# A nanobody against an Enterococcus MoaB/Mog domain protein

## The starting design and how it sits

The starting design is a 122-residue nanobody modelled against a MoaB/Mog domain-containing protein from Enterococcus. All structures and binding effects described here come from computation, not experiment.

Target sequence: MKLYRLGIITLSDKGAQGLRQDESGDLIEKMLKDQFEIIDRILIPDEKEALKQTLIDWCSTCELILTTGGTGLGVRDITPETTMSIADKEIPGISEGMRMLSIKKTPFGMLSRGVAVQRDKTLIINLPGSPKAVEEILTYLQPILSHALDILTDRKTEH

Starting nanobody: EVQLLESGGGEVQPGGSLRLSCAASGFTISNFSMSWYRQAPGKQREWVSVILRRGLILYAESVKGRFTISRDNAKNTLYLQMSSLRAEDTAVYYCTSQGLASKRPDGSSQYWGQGTLVTVKP

Structure prediction before any mutation:
């Protein structure tokens, strides 16, 4: 059975400068390597146009794009707005589920602004920047990702 | 072993041009995203340009229209053609490669070159 194709985008000014290892990108790649065909990965600075054009380009080759970083309250935290700017529709249940999980772990989860959207046949989900939050959220989401993509791509119609 | 070797730096007058090269060994550059960064004295390293794995090209606003990134897959070499150079372009320019850690011999998702100095004289 052909695996869905995953792209991983890390948004980190410090990581882009070579000052910090991309632990969150590494973790996503490690956790999902057996469930998805991971076809690309990039670390970019928190820049709106770079993220926007990368997302648009990868929608032609990926059914799933995961971003990590850029979801806080800083002036350079532009990931959710950039993601929304290219979306066909928002999937609020995924973002609400991620936020509810984070709030159970820490009140600071209320400050995360990650979204989940659909563009054509691509699901795009914004993950937080910290590796611990990424691990917790992916553990929660991982069981439903393939089913969501089956629906989005019209691969399966059975329950 | 993965290696990125930049060359082509030097001194140039304002308004001048330079072409930087980045020769890659140990991997095939067309399978990865390739970028240029720069670091001016006393400043943080900043992104200049990227060519994505599938060929999409993006530029930082400060260099758009003046710099051109390209790659020659047969020579496994990344280029940065710089024109209309200004004093503010004085920096060490770095080549970097990004992609899947699983596609690299040492498991690293990012490699950096040693840099080449560009000096735009007043």
């Amino acid at each position: 059975m052909k695996l869905y194709r995953l792209g991983i985008i890390t948004l980190s000014d410090k990581g882009a400068q070579g000052l910090r290892q991309d632990e969150s990108g590494d973790l996503i790649e490690k956790m999902l390597k057996d469930q998805f065909e991971i076809i690309d990965r990039i670390l970019i600075p928190d820049e709106k146009e770079a993220l926007k054009q990368t997302l648009i380009d990868w929608c032609s080759t990926c059914e799933l794009i995961l971003t990590t970083g850029g979801t806080g309250l800083g002036v350079r935290d532009i990931t959710p707005e950039t993601t929304m700017s290219i979306a066909d529709k928002e999937i609020p249940g995924i973002s609400e589920g991620m936020r509810m999980l984070s709030i159970k772990k820490t009140p600071f989860g209320m400050l995360s602004r990650g979204v989940a959207v659909q563009r054509d046949k691509t699901l795009i989900i914004n993950l937080p920047g910290s590796p611990k939050a990424v691990e917790e959220i992916l553990t929660y989401l991982q069981p439903i990702l393939s089913h969501a993509l089956d629906i989005l791509t019209d691969r399966k119609t059975e329950h | 072993e993965v290696q990125l070797l930049e060359s082509g730096g030097g001194e140039v007058q304002p308004g001048g041009s330079l072409r930087l090269s980045c020769a890659a060994s140990g991997f095939t550059i067309s399978n990865f995203s390739m970028s240029w960064y720069r670091q001016a004295p006393g400043k943080q390293r900043e992104w200049v340009s990227v060519i994505l794995r599938r060929g999409l090209i993006l530029y930082a606003e400060s260099v758009k229209g003046r710099f051109t990134i390209s790659r020659d897959n047969a020579k496994n070499t990344l280029y940065l053609q710089m024109s209309s150079l200004r004093a503010e372009d004085t920096a060490v320019y770095y080549c970097t490669s990004q992609g899947l850690a699983s596609k690299r011999p040492d498991g690293s998702s990012q490699y950096w070159g040693q840099g080449t100095l560009v000096t735009v004289k007043p």

Residues are numbered sequentially along each chain, without an antibody numbering scheme.

The nanobody lies across a target strand, Asp40 to Leu43, and reaches the neighbouring helices. In CDR2, Arg53 and Arg54 form salt bridges with target Asp40 and Asp57, while Leu52, Leu56 and Leu58 rest along the helix bearing Asp57. In CDR3, Gln98, Leu100 and Ser109 meet the strand, and Ala101 and Ser102 hydrogen-bond to target Glu29. The framework adds contacts around target Ala16, Gln17 and Pro45.

Each step mutates the template, meaning the best design so far, and is judged against it. Residues belong to the nanobody unless marked as the target's.

## CDR3 near target Glu29 and the flank of CDR2

The first step, Ala101Arg, leaves predicted binding about level, so the template stands. Arginine keeps the backbone hydrogen bond to target Glu29 and adds a salt bridge with target Asp26. Elsewhere, Arg45 and Ser109 lose their hydrogen bonds to target Gln17 and Arg41, which may cancel the benefit of the new charge pair.

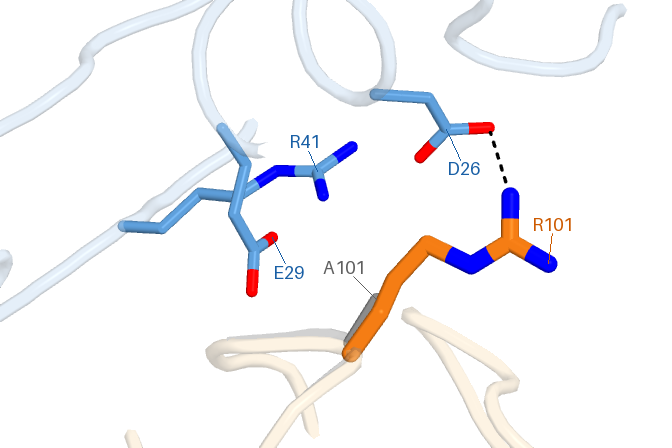
Ala101Arg, with the old side chain in gray, the new one in orange, and target Asp26, Glu29 and Arg41 in blue. The close-ups each come from a single predicted structure, whose polar contacts are dashed; the description keeps to bonds found in a majority of the models.

Asn31Ser/Ala101Leu comes out ahead in the prediction and becomes the template. Leucine retains the backbone bond to target Glu29 and lies against target Asp26, Glu29 and Lys30, whose side chains offer some nonpolar surface beneath their charged tips. Position 31, in CDR1, has no lasting contact before or after. The added packing is a plausible cause, but the two mutations cannot be judged separately.

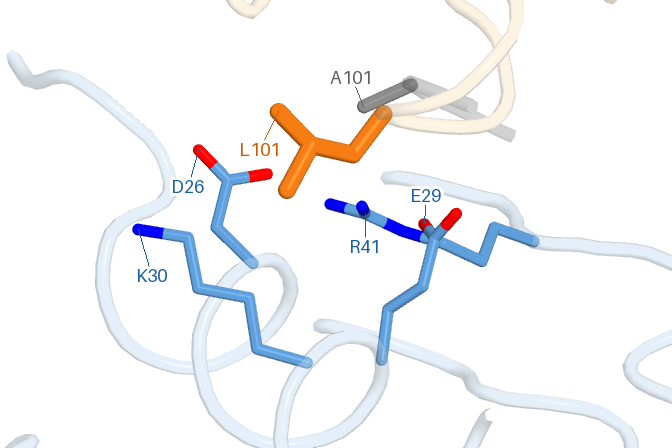
Ala101Leu beside target Asp26, Glu29, Lys30 and Arg41.

With Ile57Met/Leu58Arg, the design is predicted to bind far worse, and the pair is dropped. Leu58 touches target Ala50 and Gln53, whereas arginine keeps only the latter. Position 57 loses a glancing contact with that same glutamine. A long, charged side chain may be a poor match for the small nonpolar patch at target Ala50, though methionine could share the blame.

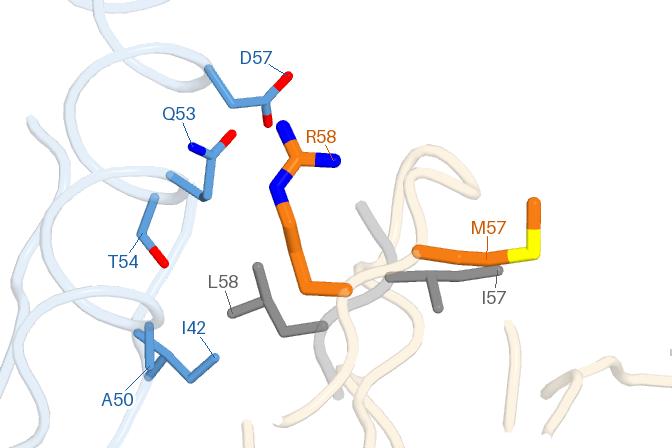
Ile57Met/Leu58Arg with target Ile42, Ala50, Gln53, Thr54 and Asp57.

Leu101Ala/Ser108Lys is predicted to bind better and is carried forward, along with Ser31. Restoring alanine gives up the leucine's packing but preserves the backbone bond to target Glu29. Ser108 only grazes target Gln21, and lysine finds no regular partner. Meanwhile Ser33 regains target Ile42, and Leu52 moves back to target Thr54. These contacts do not clearly explain the gain, but they suggest that a large side chain at 101 is dispensable.

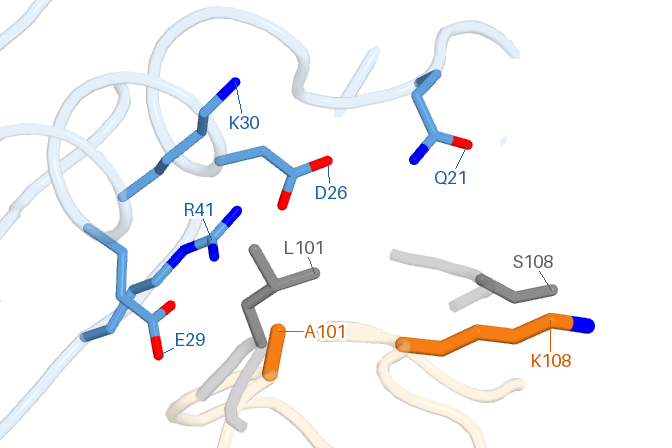
Leu101Ala/Ser108Lys with target Gln21, Asp26, Glu29, Lys30 and Arg41.

Ala101Pro/Ser109Gly falls far behind in the prediction and is not kept. The hydrogen bonds from position 101 to target Glu29 and from 109 to target Arg41 disappear, and the nanobody settles differently on the target. Proline has no backbone NH to donate, unlike the alanine, arginine and leucine that all make the bond at 101. Glycine removes a hydroxyl and adds flexibility, so either mutation could unsettle the loop.

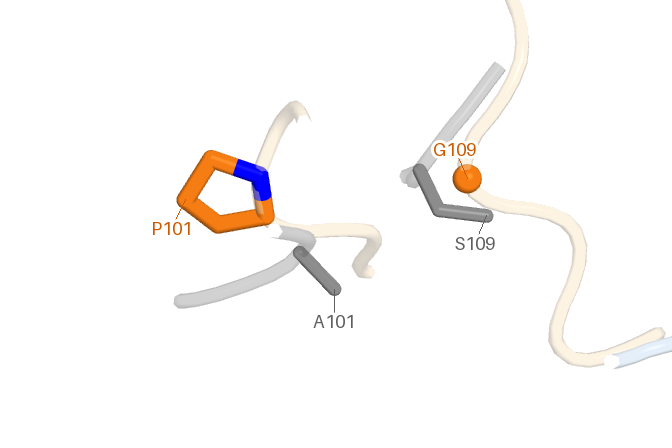
Ala101Pro/Ser109Gly, with the previous nanobody superimposed on the new pose.

## CDR2 around target Asp57

Arg54Tyr is predicted to bind much worse, so arginine stays. Arg54 pairs with target Asp57, hydrogen-bonds to its backbone and to target Ser60, and leans on target Thr61. Tyrosine trades all of this for contact with target Ile39, and neighbouring Arg53 loses its salt bridge to target Asp40. This single mutation suggests that the site favors a long, positively charged hydrogen-bond donor.

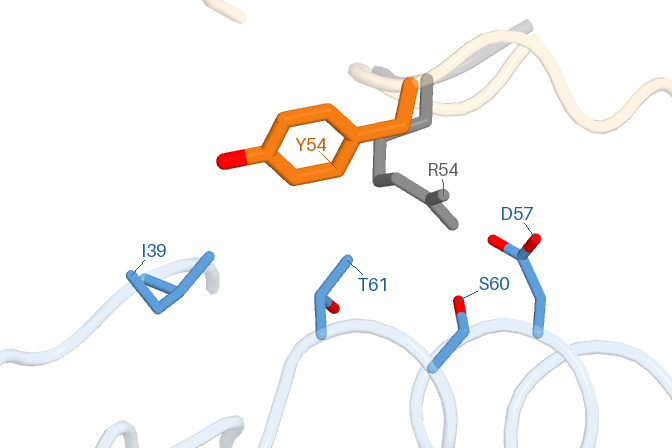
Arg54Tyr among target Ile39, Asp57, Ser60 and Thr61.

Leu56Thr makes no appreciable difference to the prediction, and the template keeps leucine. Packing against target Gln53 and Asp57 gives way to a hydrogen bond with the aspartate, which Leu52 now touches too. On this polar stretch of helix, a small hydrogen-bonding residue appears to be a fair exchange for nonpolar contact.

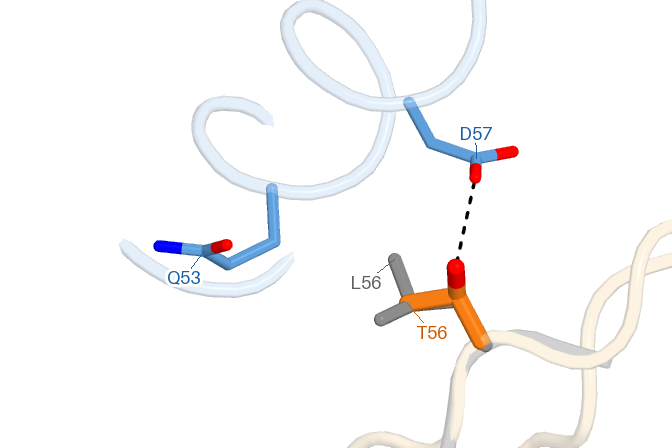
Leu56Thr next to target Gln53 and Asp57.

The prediction puts Arg54Ile/Ser102Phe far behind, and neither mutation is retained. Isoleucine merely brushes target Asp57, Trp58 and Thr61 and cannot replace arginine's polar bonds. In CDR3, Phe102 keeps the backbone bond to target Glu29 and rests against that residue, but serine's side-chain bond is gone. Both mutations take a partner from a target carboxylate, a likely source of the drop.

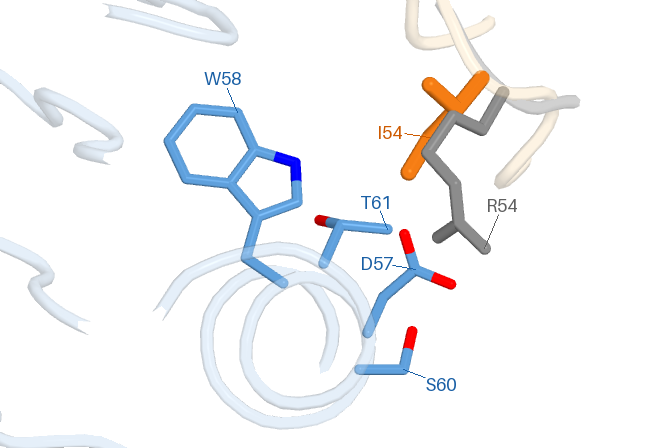
Arg54Ile facing target Asp57, Trp58, Ser60 and Thr61.

## The target strand and the adjoining helix

Gln98Val/Leu100Tyr comes out far behind in the prediction, leaving the template unchanged. Valine still touches target Ile42 and Leu43 but cannot make glutamine's hydrogen bond to the backbone of the latter. Tyrosine gains a bond to the backbone of target Asp40 while losing leucine's contacts with target Glu29 and Ile39. The new bond seems not to make up for the altered fit, although each mutation's share is unknown.

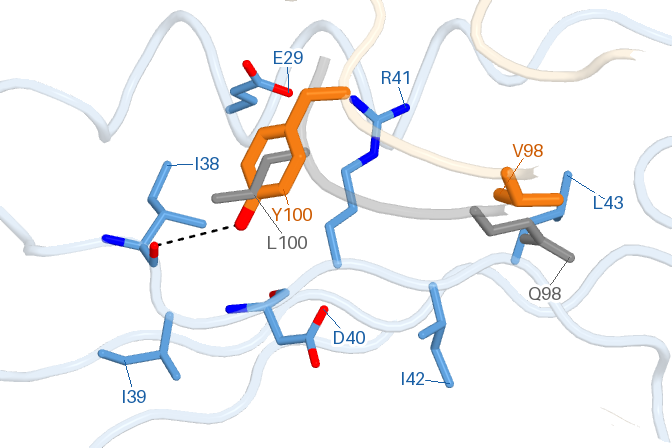
Gln98Val/Leu100Tyr along target Ile38 to Leu43, with target Glu29 also drawn.

For Leu58Lys/Ser109Asn, predicted binding is far worse, and the pair is set aside. Lysine touches target Gln53 as leucine does, while asparagine touches target Arg41 without serine's hydrogen bond. Framework contacts also slip, as Arg45 leaves target Gln17 and Trp47 leaves target Pro45. The lost bond or the positive charge at 58 could be responsible; both echo earlier paired steps.

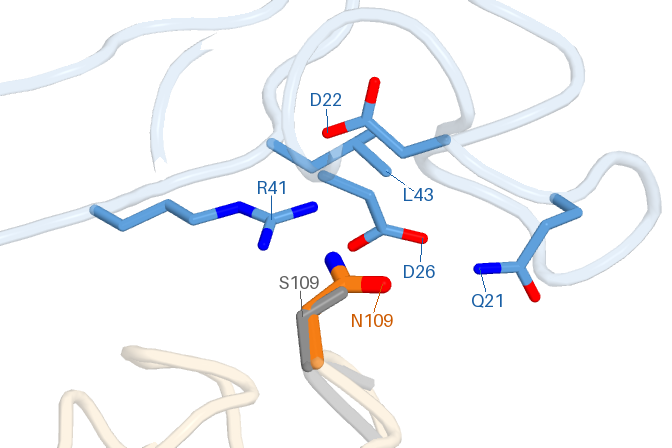
Ser109Asn with target Gln21, Asp22, Asp26, Arg41 and Leu43.

Arg53Gly is predicted to bind worse and is not adopted. Removing the side chain removes both the packing and the salt bridge with target Asp40, and no other contact changes. That local interaction is the simplest explanation, though glycine may also loosen CDR2.

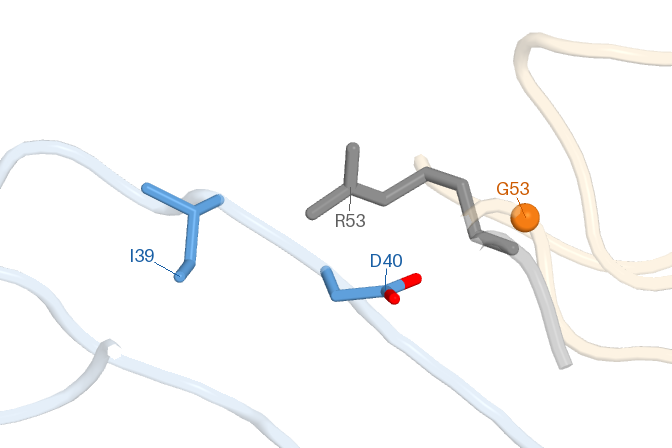
Arg53Gly beside target Ile39 and Asp40.

Leu52Gln comes out ahead in the prediction and joins Ser31 and Lys108 in the template. Where leucine simply rests against target Thr54, glutamine hydrogen-bonds to target Thr54 and Trp58 and lies against target Ile42. Leu100 loses contact with target Asp40, but the net effect is favorable. Threonine's hydroxyl and tryptophan's ring NH give this otherwise greasy site polar groups, which an amide can probably satisfy while filling similar space.

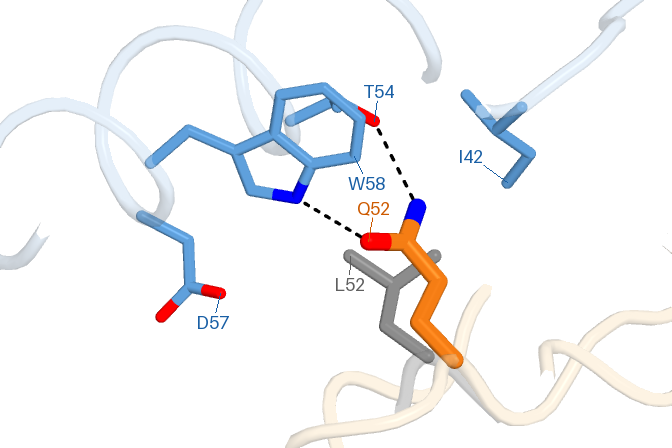
Leu52Gln among target Ile42, Thr54, Trp58 and Asp57.

## The CDR3 turn from Gly99 to Ser102

Gly99Ala/Ala101Leu is predicted to bind worse, so the template holds. Leucine again covers target Asp26 and Glu29, while position 99 loses its faint contact with target Arg41. Arg104 gains a salt bridge to target Asp26 but also nears the like charge of target Arg41, and Arg54 loses its bond to target Ser60. Since Leu101 appeared earlier in a favorable pair, the loop may need glycine's flexibility at 99, but the templates differ and the cause is not isolated.

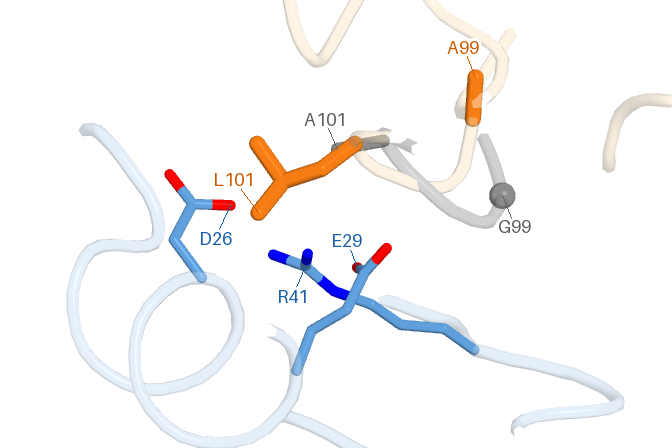
Gly99Ala/Ala101Leu near target Asp26, Glu29 and Arg41.

With Gly99Asp/Ser102His, the design lands far behind in the prediction and is discarded. Neither new residue holds a contact with the target, so Ser102's backbone and side-chain bonds to target Glu29 are lost. The disturbance reaches CDR2, where Arg54 loses its salt bridge with target Asp57. Larger residues may keep this turn from seating against the glutamate.

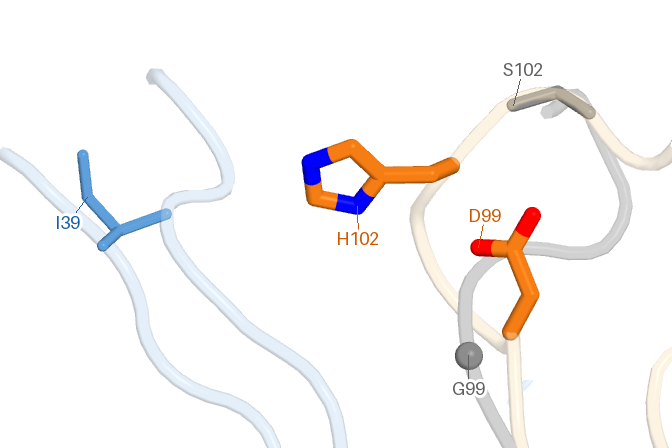
Gly99Asp/Ser102His with target Ile39, the previous nanobody overlaid on the new pose.

## The CDR2 face and Leu100

Leu56Phe comes out behind in the prediction, and leucine remains. The ring touches the same target residues, Gln53 and Asp57, so the contacts do not explain the loss. Given that threonine was tolerated, the extra bulk or rigidity may be unwelcome.

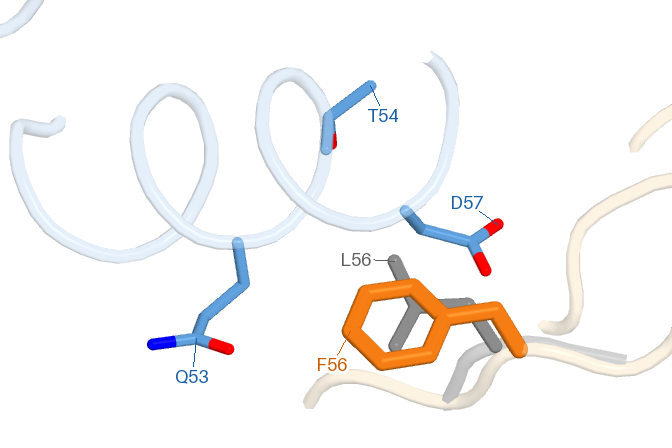
Leu56Phe against target Gln53, Thr54 and Asp57.

Gln52Leu/Arg53Tyr is predicted to bind far worse and is not carried forward. Leucine keeps contact with target Ile42 but forfeits the hydrogen bonds to target Thr54 and Trp58. Tyrosine still touches target Asp40, without the salt bridge or arginine's bond to the backbone of target Ile39. Arg54 also loses its polar links to target Asp57 and Ser60. The result agrees with the single mutations at 52 and 53, and suggests that these neighbours position one another.

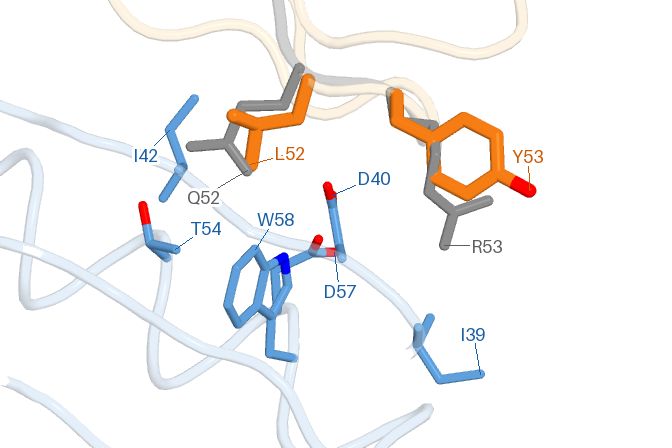
Gln52Leu/Arg53Tyr with target Ile39, Asp40, Ile42, Thr54, Asp57 and Trp58.

The prediction places Arg54Tyr/Leu100Gln behind the template, which stays as it is. Tyr54 again exchanges the helix contacts for target Ile39, and Arg53 again loses its salt bridge. Gln100 keeps target Glu29 and Ile38 but lets go of target Ile39 and Arg41. A new backbone-to-backbone bond between Gly99 and target Arg41 might explain why the drop is milder than for Arg54Tyr alone, though that step used another template.

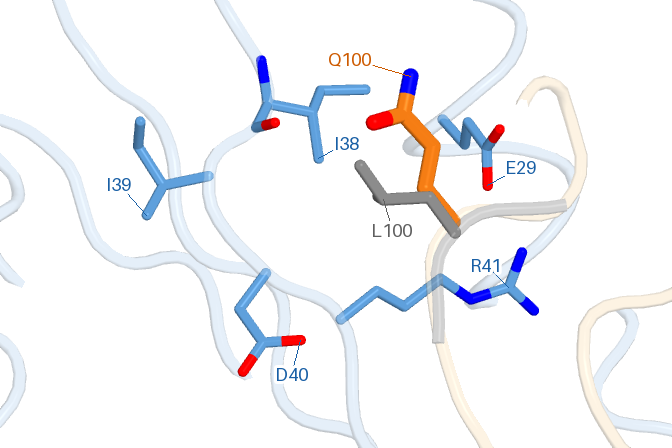
Leu100Gln beside target Glu29 and Ile38 to Arg41.

Arg54Tyr/Leu100Trp is predicted to bind much worse and is also left out. Tyr54 behaves as before, with the salt bridges to target Asp40 and Asp57 gone. Tryptophan covers much of leucine's site, gaining target Asp40 and losing target Arg41, while Ser33 parts from target Ile42. The larger ring does not rescue Arg54Tyr, and its own effect remains uncertain.

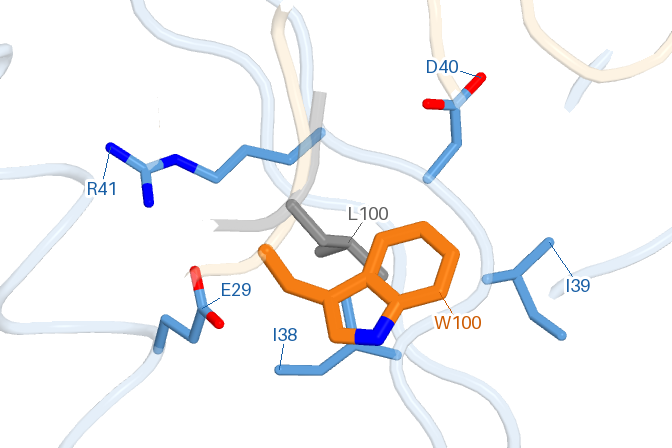
Leu100Trp beside target Glu29 and Ile38 to Arg41.

## The whole interface

The best design in the series is Asn31Ser/Leu52Gln/Ser108Lys, which is predicted to bind far better than the start and has a confidently modelled interface. Only Leu52Gln was assessed alone. Ser31 and Lys108 each arrived in a pair, and neither holds a persistent contact with the target.

Final nanobody: EVQLLESGGGEVQPGGSLRLSCAASGFTISSFSMSWYRQAPGKQREWVSVIQRRGLILYAESVKGRFTISRDNAKNTLYLQMSSLRAEDTAVYYCTSQGLASKRPDGKSQYWGQGTLVTVKP

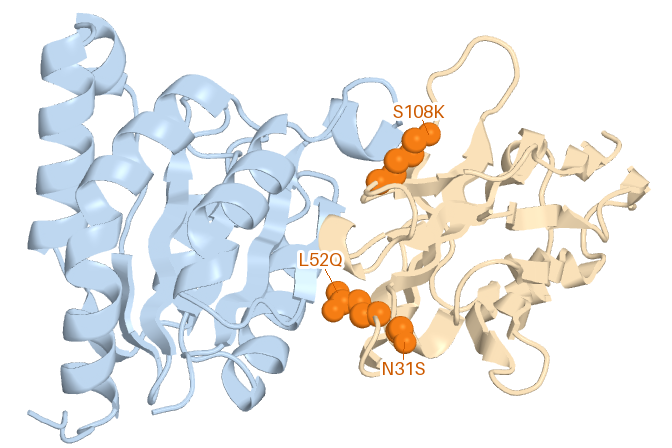
The final complex, with the target in pale blue, the nanobody in pale orange and the side chains that differ from the start as orange spheres.

The predictions most clearly favor a CDR2 that answers the target's polar groups: glutamine at 52 for target Thr54 and Trp58, and arginines at 53 and 54 for target Asp40 and Asp57. Position 56 accepts leucine or threonine. The framework supports these contacts around target Ala16, Gln17 and Pro45, though no step varies the residues involved.

On the less direct evidence of paired mutations, the predictions favor leucine at 58 and 100 for packing, Gln98 for the backbone of target Leu43, and Ser109 for target Arg41. They also favor a compact turn at target Glu29, with Gly99, a free backbone NH at 101 and the hydroxyl of Ser102. Alanine is enough at 101.

The changes to avoid, by these predictions, are replacing either CDR2 arginine with an uncharged residue and placing phenylalanine at 56. Positive charge at 58, proline at 101 and larger residues at 99 or 102 are also suspect. Added bulk brings no consistent gain, and the modelled target is best served by side chains that meet its carboxylates and hydrogen-bonding groups without displacing their neighbours.